Shaping a nanobody against a cyanobacterial DUF1311 protein

A histidine on one of its helices marked a largely helical site on the target, a DUF1311 domain-containing protein from Cyanobacteriota. Tyrosines and acidic side chains lay elsewhere on the same surface. All structures and binding effects described here were computed, and none was measured.

Target: MQANSANSSSQSNPRSGAIDCSNPQTQQEMNQCAAQGYENADRELQAMYQQMQGQMSDNARSQLETAQKEWVEFRTAECHLEAKANEGGSMYPTVLYRCMERVTRDRMKQLQEQVNVKRQIVN

Starting nanobody: QVQLQESGGGLVQAGGSLRLSCAASGSTISNYPVGWYRQAPGKQREFVAISFGGYTNEAGSVKGRFTISRDNAKNTVYLQMNSLEPEDTAVYYCNVVSSFGQYWGQGTQVTVSA

Co-folded model of the target and the binder:
Amino acid sequence: MQANSANSSSQSNPRSGAIDCSNPQTQQEMNQCAAQGYENADRELQAMYQQMQGQMSDNARSQLETAQKEWVEFRTAECHLEAKANEGGSMYPTVLYRCMERVTRDRMKQLQEQVNVKRQIVN
Amino acid sequence: QVQLQESGGGLVQAGGSLRLSCAASGSTISNYPVGWYRQAPGKQREFVAISFGGYTNEAGSVKGRFTISRDNAKNTVYLQMNSLEPEDTAVYYCNVVSSFGQYWGQGTQVTVSA
Repeated sequence: MQANSANSSSQSNPRSGAIDCSNPQTQQEMNQCAAQGYENADRELQAMYQQMQGQMSDNARSQLETAQKEWVEFRTAECHLEAKANEGGSMYPTVLYRCMERVTRDRMKQLQEQVNVKRQIVN
Repeated sequence: QVQLQESGGGLVQAGGSLRLSCAASGSTISNYPVGWYRQAPGKQREFVAISFGGYTNEAGSVKGRFTISRDNAKNTVYLQMNSLEPEDTAVYYCNVVSSFGQYWGQGTQVTVSA
């Protein structure tokens, strides 16, 4: 997968023009801004994950892959559960994406702790 | 980079059915949220349906009439639209949210006549 993020947020119509995500004004803007928060967090996690994989033995890499696969399934299920109260409503995408961003950033913290412990032990 | 192509729109009488397709190229979309949104003249774009990780959610205004689904082998997402009403007249867009950005198709016009 190619990591060309320079043009990642701008697309065709209802092609969002630049949206000021510090103060979204409509439900559509809230949905788009929440999605952007999730995409940013997911991109950062993928970069961290790839860097970790490049520094691991084959066995450790396999274990990380298994853990990450299960975690992705957890994120998806947890956030659909959190968004269930908004089922059918216009806020469903906002609630879903905000949860996905939060859970993704929590995972980044967990993985960074594993890296910090490894560095303290090895070096 | 993902490119999205919607198809399947058209003119249909009230009570009829249409199936919209959103075919993706450039990358596999099976692991990303994919949604349908619509914009009627003079109105804001609104959420219609979303599919992610085996879960689906349809807006209350279309629940029971519209169903989102995926065919991962064809890298395609569908919106089955039954019991169409004039109020469903809009341009329908598909959207993918990936780690590299949000991608939108060009839209497909659905017109429901009384």

Residues are numbered sequentially along each chain, without an antibody numbering scheme. Every mutation was made in the nanobody, and each variant was compared with the baseline, the best design up to that point.

The first variant changed valine 97 to threonine in CDR3, where valine packed against the target's Ala35, Tyr38 and Tyr97. Predicted binding was essentially unchanged, and valine was retained. Threonine kept all three partners and added Glu39 as the pose shifted. Its similar branched shape probably let it fill the same space.

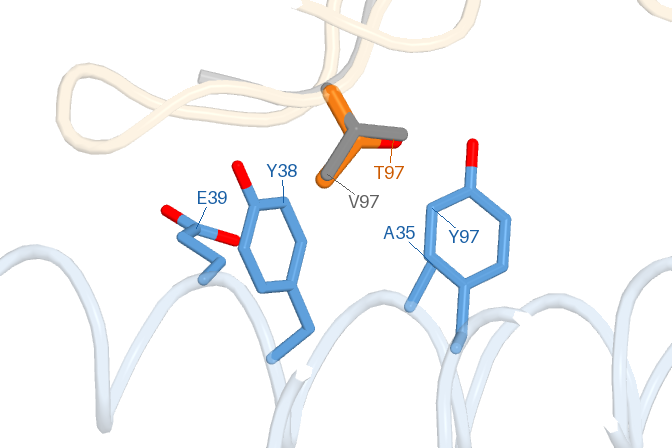
Valine 97 to threonine beside target Ala35, Tyr38, Glu39 and Tyr97, with the old side chain gray, the new one orange and the target blue. Each close-up shows one of several predicted models, with close polar atoms joined by dashes; the description keeps to bonds found in a majority of the models.

In CDR2, asparagine 57 to serine altered a residue that lay against the target's Glu87 and Tyr92 and hydrogen bonded to the Gly88 backbone. The variant ranked about level with the baseline and was set aside. Serine touched only Tyr92, which suggested that asparagine's other contacts contributed little.

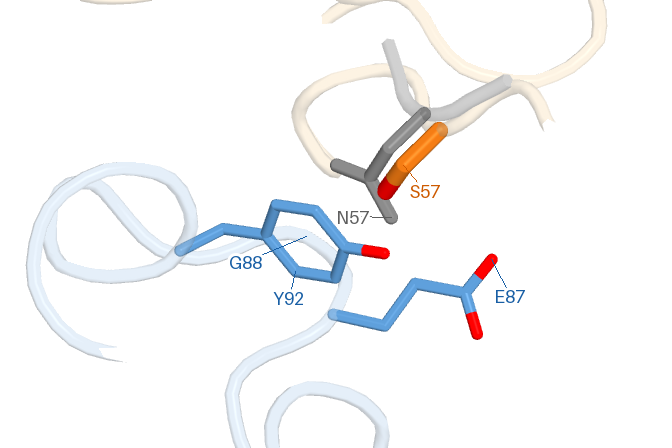
Asparagine 57 to serine, with target Glu87, Gly88 and Tyr92.

Glutamine 102 to arginine came next, in CDR3. The glutamine touched target Ala35 and hydrogen bonded to the backbone of Gln32, while its own backbone bonded to Glu39. Predicted affinity stayed about the same, so the baseline stood. Arginine formed a salt bridge with Glu39 and a hydrogen bond to Gln36, but these apparently only made up for the bonds it gave up.

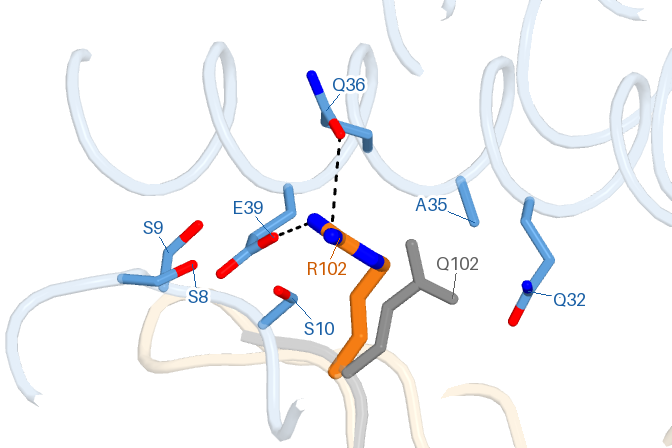
Glutamine 102 to arginine, with target residues including Gln32, Ala35, Gln36 and Glu39.

Two CDR2 mutations were then combined, phenylalanine 52 to arginine and tyrosine 55 to leucine. Phenylalanine rested on target Thr76 and Met100, with a backbone hydrogen bond to His80, and tyrosine covered Thr76, Ala77 and His80. The pair ranked worse and was dropped. Both replacements still touched Thr76 and His80, and arginine reached Leu96, but their predecessors' Met100 and Ala77 contacts and the backbone bond were gone. Either the added charge or the loss of an aromatic ring could have been responsible.

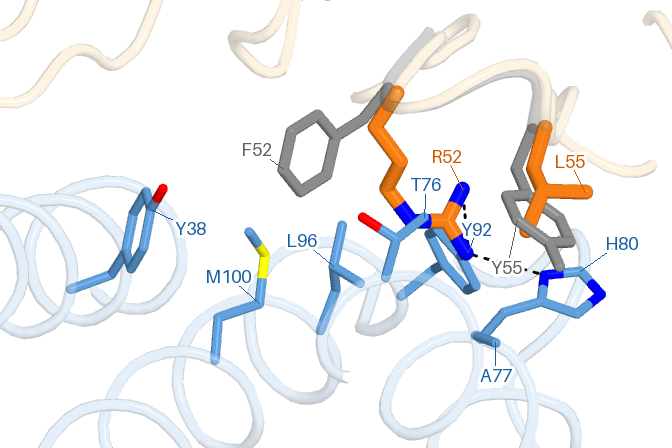
Phenylalanine 52 to arginine and tyrosine 55 to leucine, with target residues including Thr76, Ala77, His80, Leu96 and Met100.

Another variant paired alanine 59 to valine in CDR2 with serine 99 to aspartate in CDR3. Alanine grazed target Gly88, whereas serine lay against Asp42 and Arg43 and hydrogen bonded to Arg43 and Gln46. Predicted binding was greatly reduced, and neither mutation was kept. The complex could not be modelled with confidence. Aspartate may have been repelled by Asp42, or valine may have crowded the target's loop.

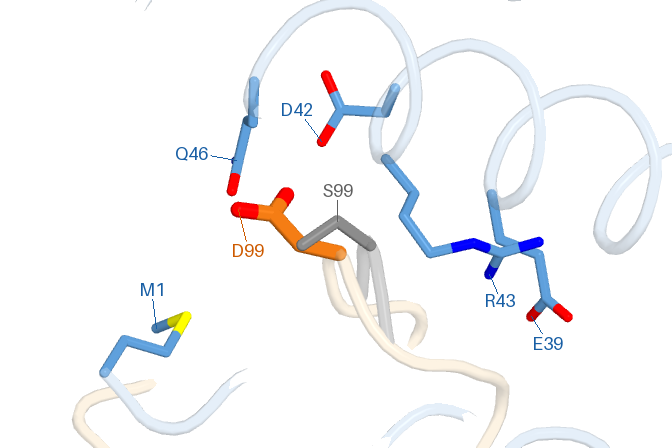
Serine 99 to aspartate, laid onto the earlier pose, with target residues including Glu39, Asp42, Arg43 and Gln46.

Phenylalanine 52 to glutamine, made alone, replaced the ring that sat on target Thr76 and Met100. Predicted affinity was higher, and this variant became the baseline. Glutamine preserved both contacts, touched His80, and hydrogen bonded to Thr76 and His80. A slimmer, neutral side chain seemed to suit this partly polar patch.

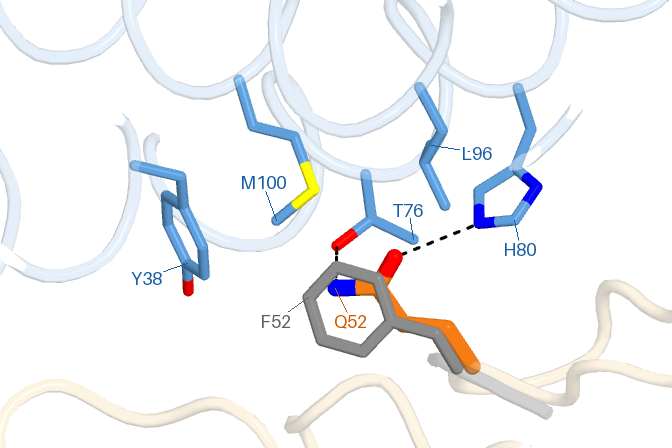
Phenylalanine 52 to glutamine, with target Tyr38, Thr76, His80, Leu96 and Met100.

Phenylalanine 100 to leucine changed a CDR3 residue with no persistent target contact. The predicted effect was neutral, and phenylalanine stayed. The pose shifted, but leucine only brushed target Glu39, consistent with a position peripheral to the interface.

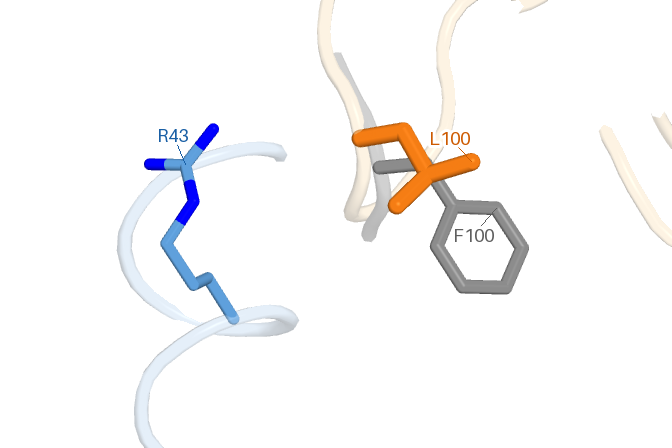
Phenylalanine 100 to leucine, with target Arg43.

Glutamine 52 to methionine exchanged the amide that bonded to target Thr76 and His80 for a nonpolar chain. This ranked worse, leaving glutamine in place. Methionine packed against Thr76, His80, Leu96 and Met100 and bonded to His80 through its backbone, but lost the Thr76 bond. A long hydrophobic side chain may have fitted the patch poorly despite touching more of it.

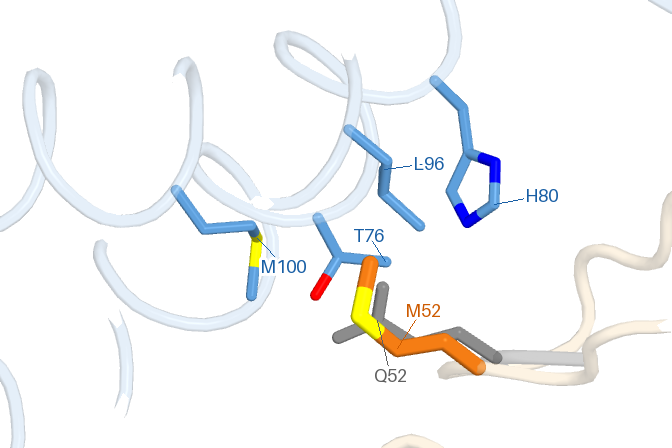
Glutamine 52 to methionine, with target Thr76, His80, Leu96 and Met100.

Asparagine 57 to leucine was tested with glycine 101 to tyrosine in CDR3. The asparagine contacted target Glu87, Gly88 and Tyr92, and the glycine only skimmed Glu39. The predicted effect was strongly negative, and both were discarded. No reliable pose emerged. Since serine had been tolerated at 57, the lost hydrogen bond alone was an unlikely cause. Leucine may have suited the polar loop badly, or tyrosine may have lacked room.

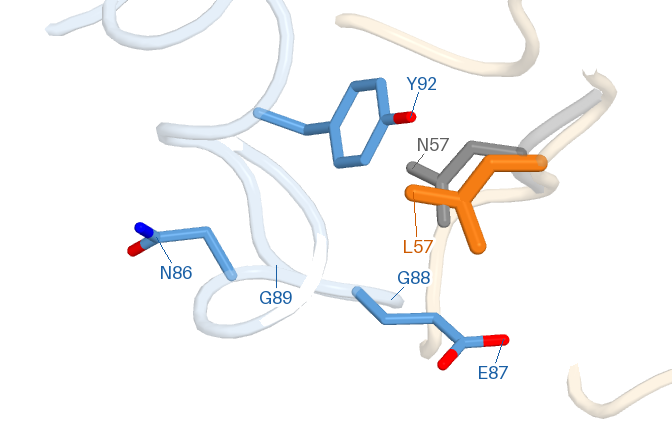
Asparagine 57 to leucine, laid onto the earlier pose, with target Asn86, Glu87, Gly88, Gly89 and Tyr92.

Glutamine 52 to valine put a short, branched residue where the amide bonded to target Thr76 and His80. Predicted binding hardly moved, and the baseline kept glutamine. Valine packed on Thr76 and Met100 without hydrogen bonds, while the binder's Ser99 gained bonds to target Asp42 and Arg43. Glutamine's bonds were therefore probably dispensable when the replacement was compact.

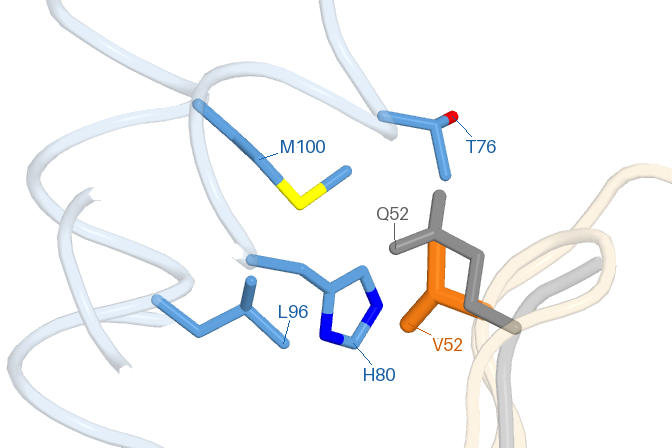
Glutamine 52 to valine, with target Thr76, His80, Leu96 and Met100.

In CDR3, serine 98 to glycine removed a side chain that only lightly touched target Glu39 and Asp42. Predicted binding improved, and the mutation joined the baseline. Glycine itself made only glancing contacts with Tyr38, Glu39 and Asp42, but the pose shifted. The binder's Val97 now packed against Glu39, and its Gln102 left Ala35 and made a backbone hydrogen bond to Glu39. Glycine's small size and flexibility may have let the loop settle against the helix.

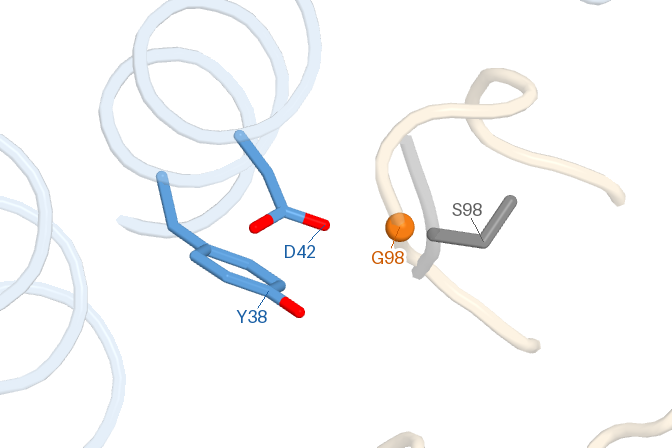
Serine 98 to glycine, with target Tyr38 and Asp42.

Asparagine 95 to isoleucine was then combined with glycine 98 to valine, both in CDR3. The asparagine had made only faint contact with target Tyr97, and the glycine with Tyr38, Glu39 and Asp42. Predicted affinity was far lower, so the baseline was unaltered. The variant had no dependable pose. A branched residue at 98 could have prevented the loop's close approach, although isoleucine might also have been to blame.

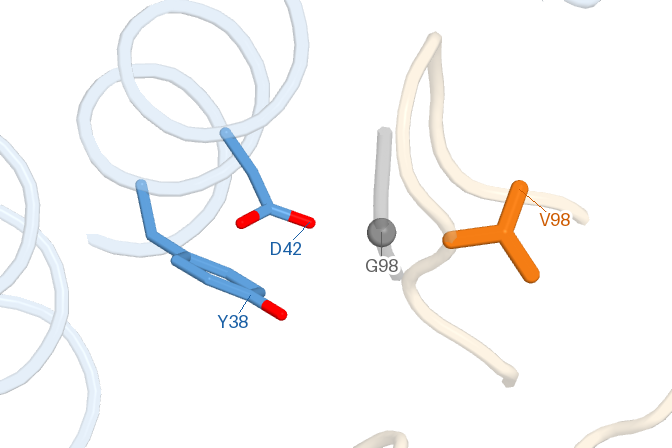
Glycine 98 to valine, laid onto the earlier pose, with target Tyr38 and Asp42.

A further CDR3 pair was glutamine 102 to asparagine and tyrosine 103 to isoleucine. Glutamine bonded through its backbone to target Glu39, and tyrosine had no lasting target contact. The variant ranked better, and both mutations were carried forward. Asparagine kept the backbone bond and isoleucine likewise stayed clear of the target. The contacts did not explain the gain, and neither mutation could be credited separately.

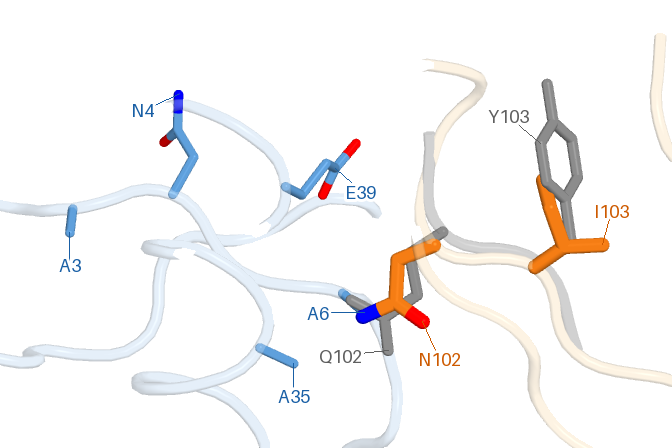
Glutamine 102 to asparagine and tyrosine 103 to isoleucine, with target residues including Ala35 and Glu39.

Glutamine 52 to arginine placed a long, charged side chain where glutamine met target Thr76, His80 and Met100. The predicted effect was large and negative, and glutamine remained. The nanobody adopted a different pose, with arginine touching Val72 and forming a salt bridge to Asp42, but lying close to the like charge of Arg75. The original patch probably could not accommodate it well, in keeping with the earlier pair containing this arginine.

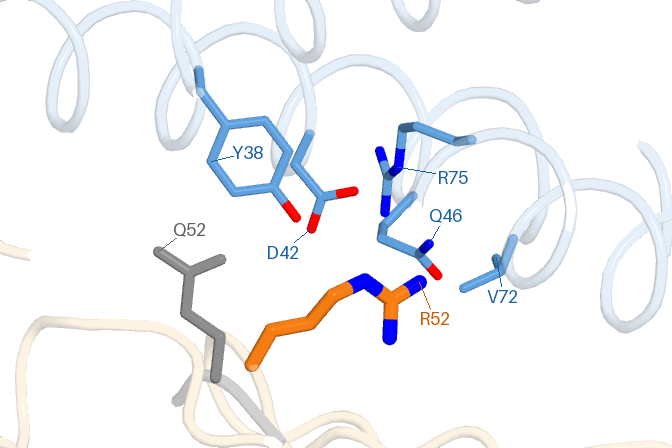
Glutamine 52 to arginine, with the old binder laid onto the new pose, beside target Tyr38, Asp42, Gln46, Val72 and Arg75.

Valine 97 to tyrosine and glycine 98 to aspartate were made together. Valine packed against target Ala35, Tyr38, Glu39 and Tyr97, with glycine lying lightly alongside. Predicted binding was sharply reduced, and the pair was rejected. Tyrosine retained only Ala35, aspartate scarcely reached Glu39, and CDR1 lost contacts with target Val72 and Tyr38. The ring may have been too large, and the carboxylate may have been unwelcome near Glu39 and Asp42.

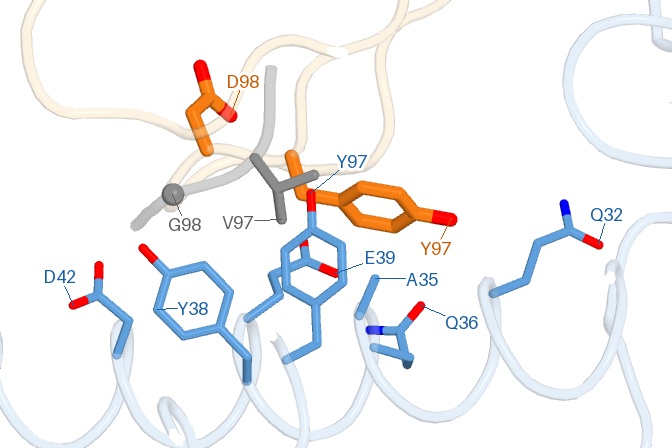
Valine 97 to tyrosine and glycine 98 to aspartate, with target residues including Ala35, Tyr38, Glu39, Asp42 and Tyr97.

In CDR1, asparagine 31 to lysine changed a residue resting on target Val72. Predicted affinity was much the same, and asparagine was kept. Lysine held that contact and added a salt bridge to Glu73, whose benefit may have been offset by the cost of ordering a flexible side chain.

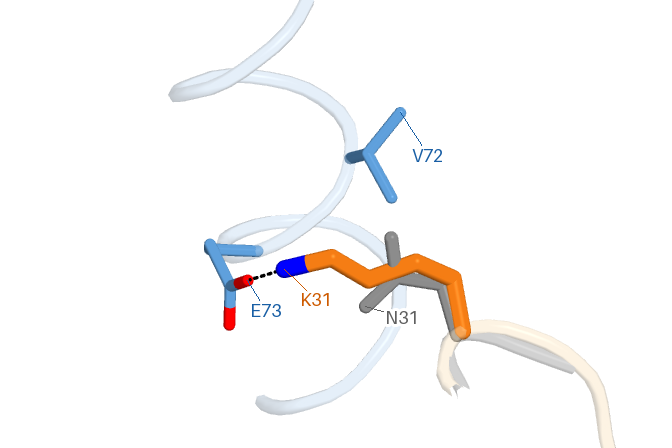
Asparagine 31 to lysine, with target Val72 and Glu73.

The best design thus carried phenylalanine 52 to glutamine, serine 98 to glycine, glutamine 102 to asparagine and tyrosine 103 to isoleucine. It ranked far better than the starting nanobody, and its interface was predicted with confidence.

Final nanobody: QVQLQESGGGLVQAGGSLRLSCAASGSTISNYPVGWYRQAPGKQREFVAISQGGYTNEAGSVKGRFTISRDNAKNTVYLQMNSLEPEDTAVYYCNVVGSFGNIWGQGTQVTVSA

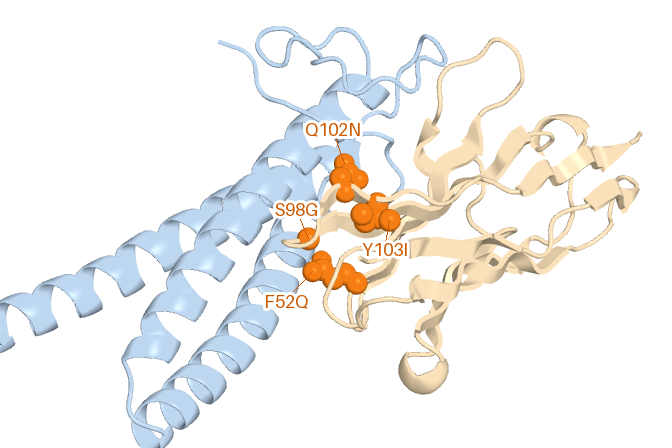
The whole final complex, with the target pale blue, the binder pale orange and side chains that differ from the start as orange spheres.

The predictions favored a neutral residue at binder position 52, either glutamine or compact valine, against the target's Thr76 and Met100, with the binder's Tyr55 alongside on His80. Against the target helix bearing Tyr38, Glu39 and Asp42, they favored a small branched residue at 97 and glycine at 98, with backbone hydrogen bonds from Ser99 and Asn102. The best design also kept Asn102 paired with Ile103. Its Pro33 packed on target Tyr38, Tyr97 and Met100, its Phe47 and Ile50 on Pro93 and Tyr92, and its Asn57, Gly60 and Lys63 on the loop at Glu87 and Gly88, although only position 57 among these was varied.

The predictions disfavored phenylalanine, methionine and especially arginine at 52. Bulky or acidic replacements along binder positions 97 to 99, and tyrosine at 101, also appeared worth avoiding, though that evidence came only from paired mutations. Added salt bridges brought no predicted gain, and close fit seemed to matter more.